# A minibinder against a polyhydroxyalkanoic acid synthase

The target was a protein annotated as a polyhydroxyalkanoic acid synthase from a Myxococcales bacterium, possibly a single domain of it.

Target sequence: MKISQNYPDLSHEELLRRFKARVDTLLGRYSDFISDRSWVTDTHLRGAGRGVKADLQVRGQRIDVEIKLPLLMRAFRGKVEVVVRRQLEQLAEDSSAAT

The site was largely helical. A hydrophobic stretch running through the target's Pro70, Leu71, Leu72 and Met73 led on to Phe76, Val80 and Val83. Around it lay Phe33 and several basic residues, including Arg50, Arg74, Lys79 and Arg86. The binder was an 88-residue minibinder with four helices.

Starting binder sequence: SNNLSPEERFLIGLFKAYPEVRGEEVDAEIESMIAAAGGKPSESELAAIKRIRRDAARRMAKVMGLPNPDEVAEKAANVIIEEIKAAQ

Predicted complex (target, then binder):
Amino acid sequence: MKISQNYPDLSHEELLRRFKARVDTLLGRYSDFISDRSWVTDTHLRGAGRGVKADLQVRGQRIDVEIKLPLLMRAFRGKVEVVVRRQLEQLAEDSSAAT
Amino acid sequence: SNNLSPEERFLIGLFKAYPEVRGEEVDAEIESMIAAAGGKPSESELAAIKRIRRDAARRMAKVMGLPNPDEVAEKAANVIIEEIKAAQ
Repeated sequence: MKISQNYPDLSHEELLRRFKARVDTLLGRYSDFISDRSWVTDTHLRGAGRGVKADLQVRGQRIDVEIKLPLLMRAFRGKVEVVVRRQLEQLAEDSSAAT
Repeated sequence: SNNLSPEERFLIGLFKAYPEVRGEEVDAEIESMIAAAGGKPSESELAAIKRIRRDAARRMAKVMGLPNPDEVAEKAANVIIEEIKAAQ
């Protein structure tokens, strides 16, 4: 599945800083489920765990997310989408992440 | 913002249950059955795939403590059958 979010009120640098901070928080919180993660570039993160593959990219003032779910989880695609979109929306609301 | 939503709690439970039901092995078995049928399983092959998926989904729902494991299992099995049919 593919999800994109635009952040017209954030510069690329500010968006990238908020993205990295939120990724660090989520990786620390959910480390038990993550079997692999790598920064392909400064703006491109790939992750995997529990049969799920994720690809996250910051492009200008936009974040693009691609998630591949294993067959056993595809029935719950809607819940995955809700959670991903909520994380992306909260990133716009992170007032103290801008340093 | 640090509080887990109902959806997040559900997905965490799903991620915990996946290895408990040997999720990778189940998924691999279903993919192998689809491939052996050339991507176009017969009606009897679809019924076998549905049964395997439903049984695994039921086990997963029980591990997660869901109140309606049979309903969850049936819905999850139908999603896979619909995806297989749509890929033809």

Every structure and binding effect here was predicted by computer, not measured. Each step made one edit to the parent, meaning the best design up to that point, and was judged against it.

## Helix 3, facing the target's Leu72

The first step, Arg53Ala, outperformed the starting design in silico. The binder's Arg53 had packed against the target's Leu72 and hydrogen-bonded to its backbone, whereas alanine hardly reached it. Meanwhile, the binder's Ile80 gained contact with Leu72. Removing a long, charged side chain may have let the hydrophobic surfaces settle together, outweighing the lost hydrogen bond. This design became the parent.

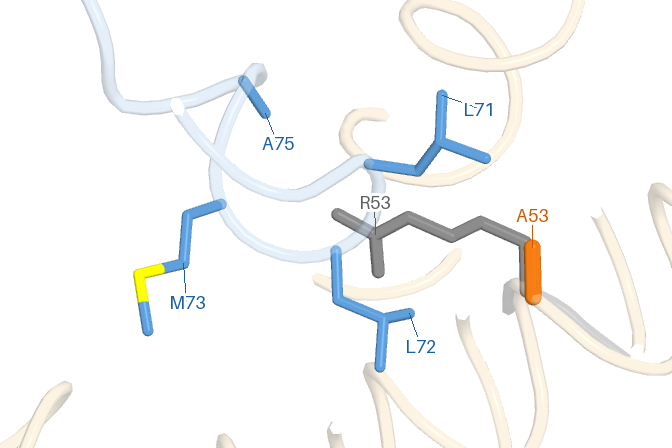
Arg53Ala beside the target's Leu71, Leu72, Met73 and Ala75, with the old side chain in gray, the new one in orange and target residues in blue. Only one of the repeated predictions is pictured each time, with dashes for its possible hydrogen bonds; some don't hold up in repeat predictions, and the text doesn't count them.

## The two ends of helix 1

Pro19Gly left predicted binding about the same, so the parent stayed. The binder's proline had rested against the target's Arg50, which glycine only grazed. Elsewhere, the binder's Glu8 gained a hydrogen bond to the target's Gln87, and its Glu24 one to the backbone of the target's Gly51, while its Ser5 lost one to the target's Arg86. Either the proline's packing mattered little or these shifts offset its loss.

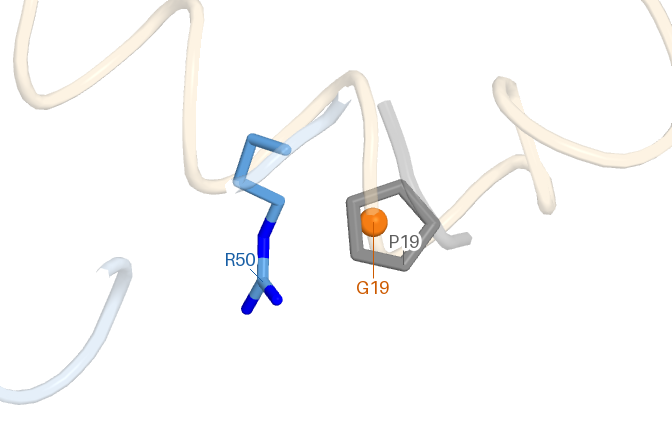
Pro19Gly next to the target's Arg50.

With Glu7Gln, computed binding went down, and the edit was dropped. The binder's Glu7 had formed a salt bridge with the target's Arg86 and packed against Lys79 and Val82. Glutamine kept only the Val82 contact, and the binder's Ser5 again lost its hydrogen bond. Because glutamine is close to glutamate in size but neutral, the negative charge was probably what suited this basic patch.

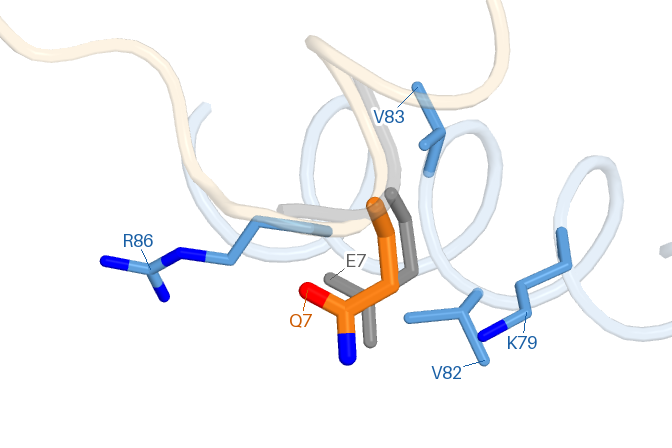
Glu7Gln with the target's Lys79, Val82, Val83 and Arg86.

Next door, Glu8Asp made no real difference in silico and was not kept. In this comparison, both acids formed a salt bridge with the target's Arg29 and a hydrogen bond with Tyr30, but the shorter aspartate no longer packed on Val83. The binder's Leu4 and Phe15 picked up contacts with the target's Arg29 and Tyr30, respectively. With the polar interactions preserved, the exact length seemed unimportant.

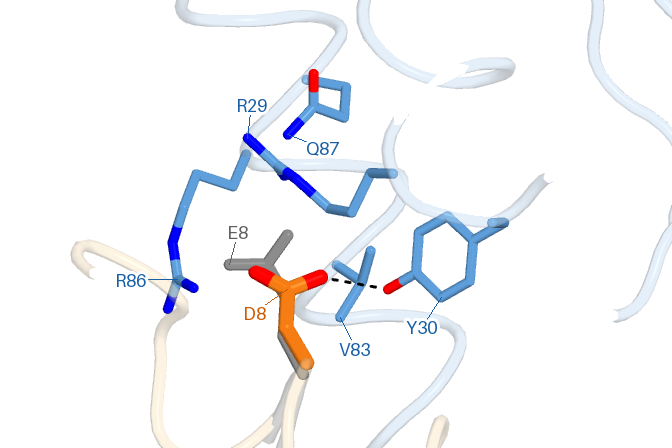
Glu8Asp among the target's Arg29, Tyr30, Val83, Arg86 and Gln87.

## Helix 2, beside the target's Leu71

Glu31Phe was expected neither to help nor to hurt, and the glutamate remained. Old and new side chains both packed against the target's Leu71, while the binder's Asp27 lost its packing on Leu72. An aromatic ring might seem a better partner for leucine, but it found no additional residue to touch.

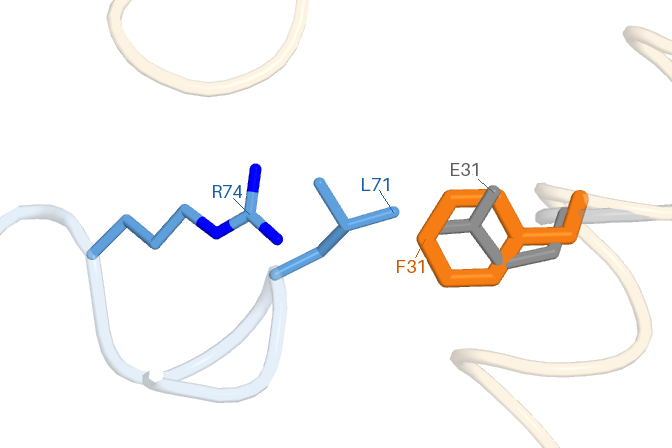
Glu31Phe near the target's Leu71 and Arg74.

## Helix 1, from the target's valines to Arg50

Predicted binding was much weaker with Leu11Trp, which was discarded. The binder's Leu11 had nestled among the target's Lys79, Val80 and Val83. Tryptophan kept the valines but lost Lys79, and the binder's Phe15 exchanged its contact with the target's Met73 for one with Val52. The large ring system was probably too bulky for this spot and disturbed the neighboring packing.

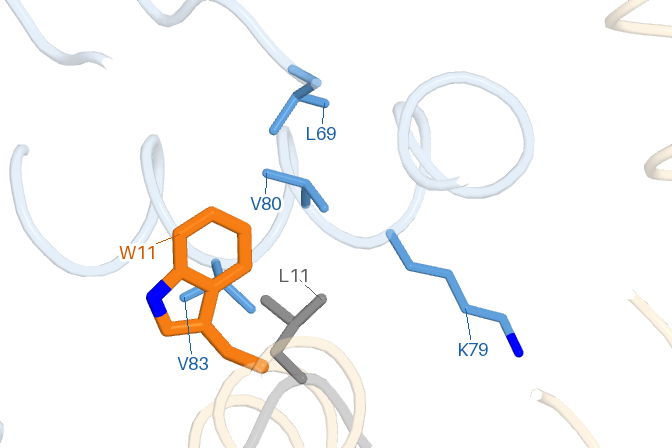
Leu11Trp with the target's Leu69, Lys79, Val80 and Val83.

At the same position, Leu11Ile performed about as well as the parent in silico, without replacing it. Isoleucine held on to the target's Lys79 and Val80 but not Val83, and the binder's Glu8 lost its hydrogen bond to the target's Tyr30. The binder's Phe15 again reached the target's Val52, this time without leaving Met73. Together, these steps suggested that size mattered more than branching here.

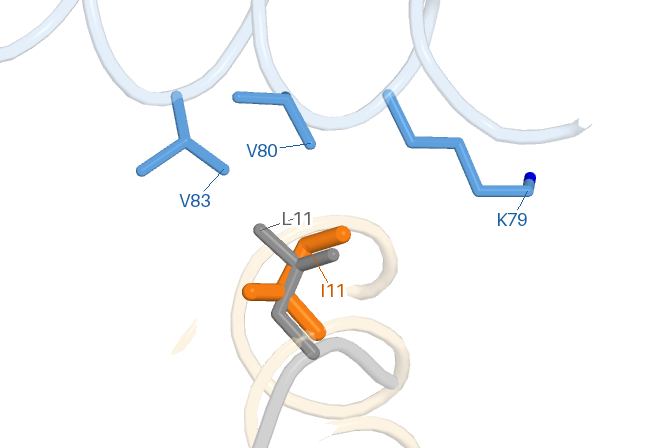
Leu11Ile against the target's Lys79, Val80 and Val83.

Pro19Trp sent computed binding sharply down, and proline stayed. Tryptophan touched more of the target, adding Asp32 and Phe33 to Arg50, and the binder's Phe15 gained Val52. However, the target's Arg50 lost both its hydrogen bond with the backbone of the binder's Phe15 and its packing with the binder's Tyr18. The Ser5 hydrogen bond disappeared too. The ring appeared to win its contacts by disrupting a more valuable arrangement around that arginine.

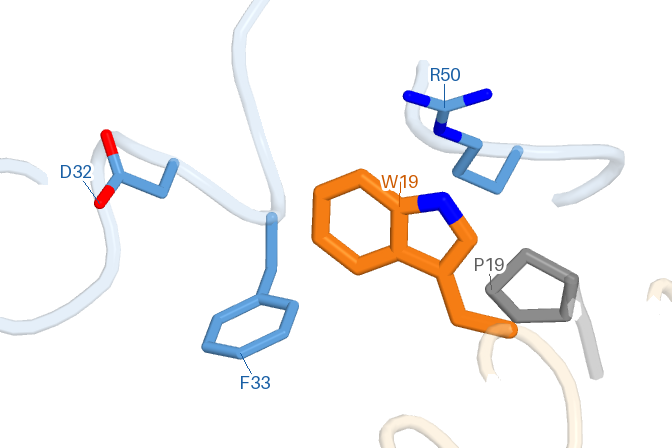
Pro19Trp beside the target's Asp32, Phe33 and Arg50.

## Around the target's Leu71, Leu72 and Phe76

Ile80Leu, in helix 4, underperformed the parent by a wide margin in silico and was set aside. The binder's isoleucine had touched both Leu71 and Leu72 of the target, but leucine reached only Leu71. The two side chains are isomers, so shape was the likely cause. The lost contact was the one that had appeared with Arg53Ala, supporting the idea that it was valuable.

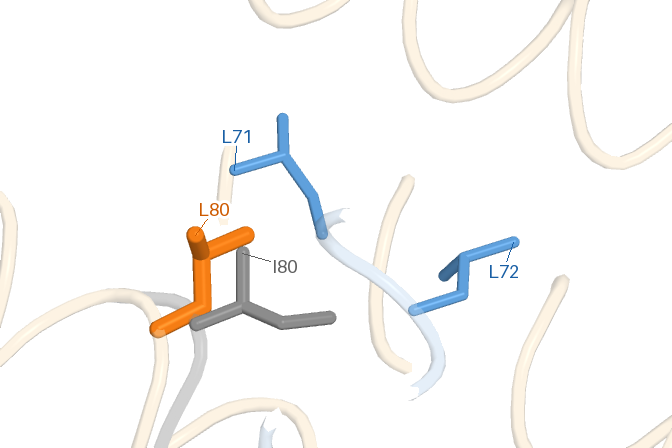
Ile80Leu facing the target's Leu71 and Leu72.

In helix 1, Leu14Asn was expected to hurt badly and went no further. The binder's leucine had packed against the target's Met73 and Phe76, and asparagine retained only Phe76. More distant contacts changed as well: the binder's Phe15 traded the target's Phe33 for Val52, its Glu31 left the target's Leu71, and its Glu83 lost a salt bridge to the target's Arg74. A polar amide probably fitted this greasy surface poorly, since burying it costs favorable interactions with water.

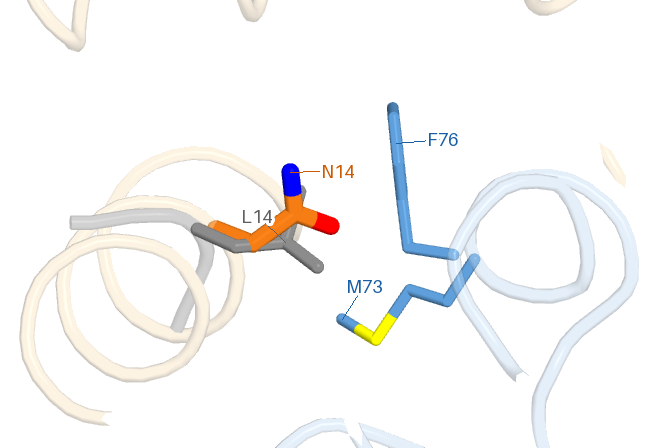
Leu14Asn with the target's Met73 and Phe76.

With Ala76Ile, in helix 4, predicted binding was stronger. The binder's alanine had only brushed the target's Ala75, whereas isoleucine packed against the target's Leu72 and Phe76. It plausibly filled spare room between these hydrophobic side chains, and no contacts were lost elsewhere. The design carrying both Arg53Ala and Ala76Ile became the parent.

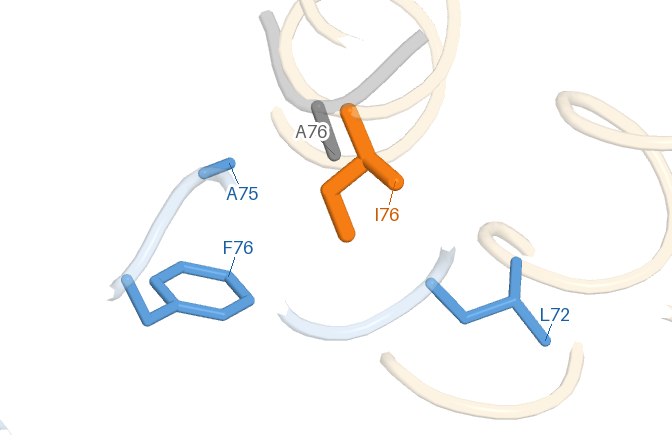
Ala76Ile among the target's Leu72, Ala75 and Phe76.

Ile30Thr, in helix 2, fell far short of this parent in silico and was abandoned. The binder's Ile30 had packed on the target's Leu71. The variant could not be placed reliably on the target, so its contacts were unknown. Threonine is branched like isoleucine but smaller and polar, which may have weakened either the packing on Leu71 or the binder's own core.

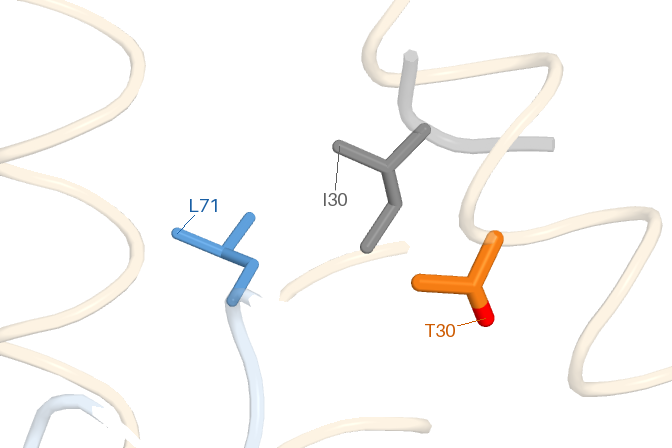
Ile30Thr next to the target's Leu71.

Computed binding held roughly steady with Glu31Arg, and the parent was retained. Arginine still packed on the target's Leu71, though it brought a positive charge close to the target's Arg74. The binder's Asp27 also lost its packing and its hydrogen bond with the target's Leu72. Neither drawback carried a clear cost. Acidic, aromatic and basic residues had all performed similarly at position 31, suggesting a tolerant edge of the interface.

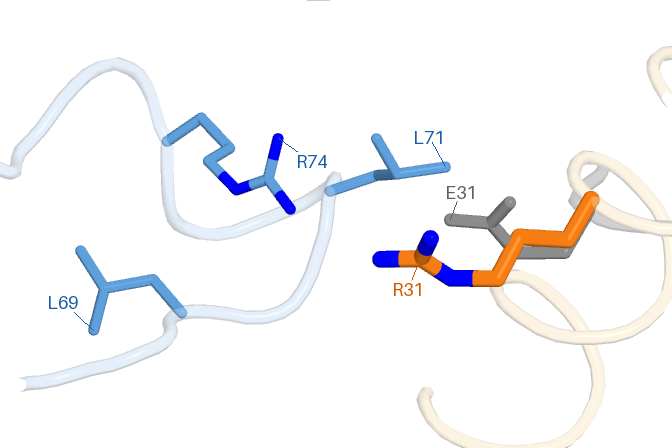
Glu31Arg near the target's Leu69, Leu71 and Arg74.

## Along helix 1 and into helix 2

Glu7Tyr made predicted binding far weaker and was rejected. No dependable model of the complex emerged, so the new contacts could not be read. Like glutamine, tyrosine lacked the charge for a salt bridge with the target's Arg86. Its bulky ring may also have fitted poorly where the binder's glutamate had lain against the target's Lys79 and Val82.

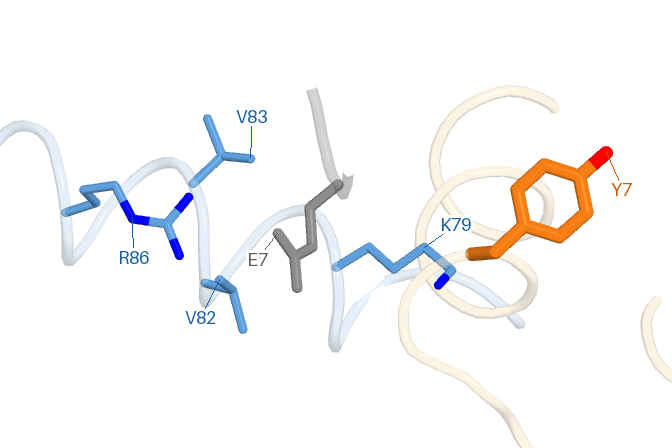
Glu7Tyr laid onto the parent's pose, with the target's Lys79, Val82, Val83 and Arg86.

Pro19Gln underperformed in silico, so proline again stayed. Glutamine still packed on the target's Arg50, but the backbone of the binder's Phe15 lost its hydrogen bond to that residue, and the binder's Glu7 left the target's Lys79. New contacts from the binder's Glu8 to the target's Arg29, and from its Glu24 to Arg50, apparently did not compensate. Glutamine and tryptophan had both broken the Phe15 hydrogen bond while glycine had spared it, suggesting that position 19 needed to stay compact.

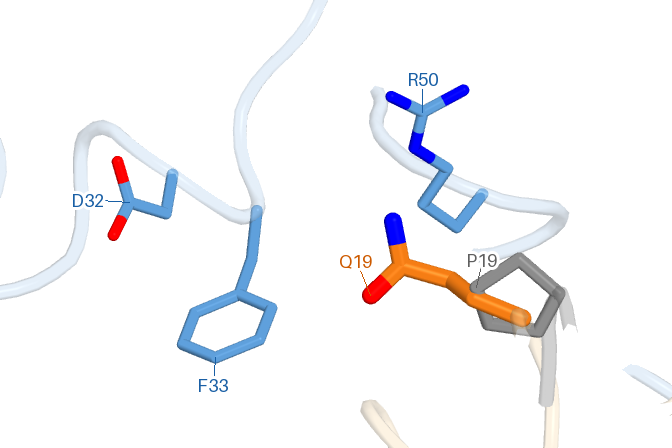
Pro19Gln beside the target's Asp32, Phe33 and Arg50.

Computed binding dropped steeply with Leu14Tyr, which was not carried forward. Tyrosine kept leucine's packing on the target's Met73 and Phe76, added Leu72, and hydrogen-bonded to the backbones of Leu72 and Met73. The binder's Phe15 also gained the target's Val52. Yet its Tyr18 lost the target's Met73, and its Asp27 lost the target's Leu71, so the ring may have crowded its neighbors. Taken with the asparagine result, this pointed to a site suited to a nonpolar side chain of leucine's size.

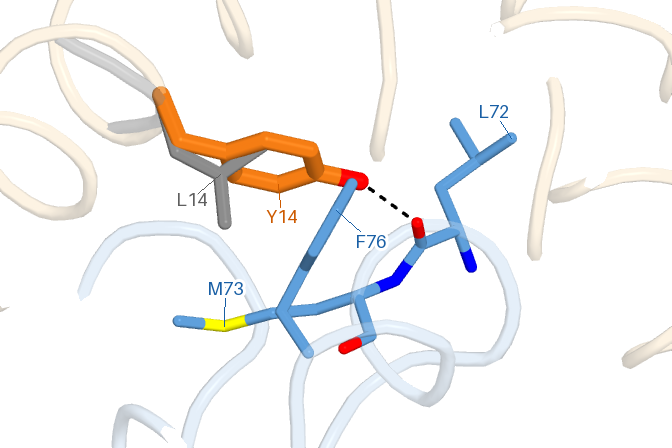
Leu14Tyr with the target's Leu72, Met73 and Phe76.

Glu24Ala, in helix 2, was expected to hurt greatly, and the parent stood. The binder's Glu24 had made only glancing contact with the target's Gly51, and the variant's position on the target was too uncertain to interpret. The contacts did not explain so large an effect. A longer-range attraction to the target's Arg50 was one possibility.

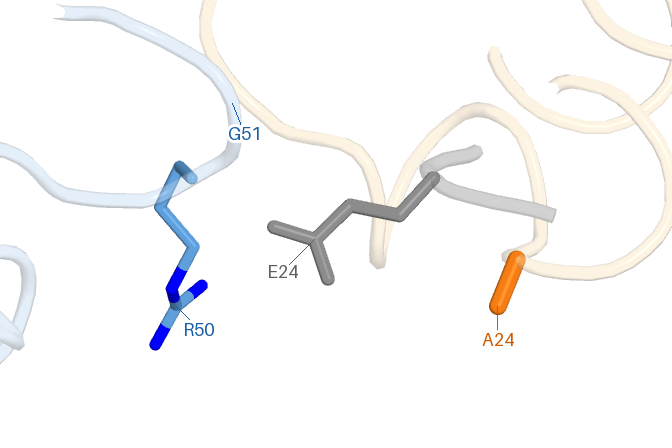
Glu24Ala laid onto the parent's pose, near the target's Arg50 and Gly51.

## The whole interface

The best design overall carried Arg53Ala and Ala76Ile. It far outperformed the starting design in silico, and its interface was predicted with confidence.

Final binder sequence: SNNLSPEERFLIGLFKAYPEVRGEEVDAEIESMIAAAGGKPSESELAAIKRIARDAARRMAKVMGLPNPDEVAEKIANVIIEEIKAAQ

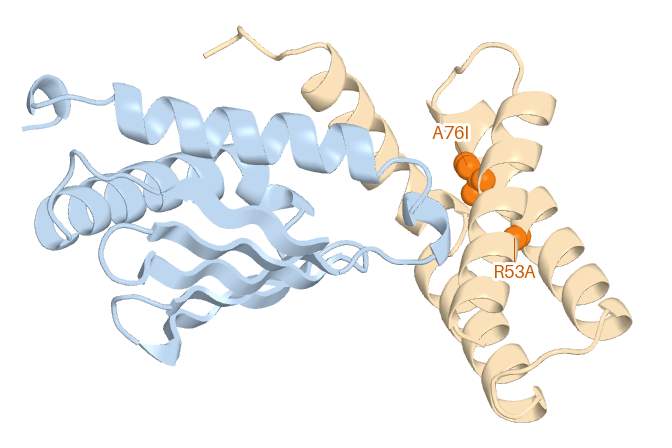
The final complex, with the target in pale blue, the binder in pale orange and the side chains that differ from the start as orange spheres.

The predictions favored close-fitting aliphatic side chains over the target's hydrophobic stretch from Leu71 to Val83. On the binder, that meant isoleucine at positions 30, 76 and 80, leucine at 14, and leucine or isoleucine at 11, with alanine preferred to arginine at 53. The binder's Phe15 and Tyr18 also made broad contacts, as did Asp27, though none was itself edited.

Around the basic rim, the predictions favored glutamate at binder position 7, facing the target's Arg86, and at 24, for less clear reasons. They also favored a compact residue at 19 that preserved the Phe15 backbone hydrogen bond to the target's Arg50. Position 8 accepted either acid, and 31 tolerated very different side chains.

The changes to avoid, by these predictions, were large rings at binder positions 7, 11, 14 and 19, polar residues at 14 and 30, loss of the acid at 7 or 24, and even leucine at 80. Extra contact was favored where it seemed to fill free space and left the neighboring interactions intact.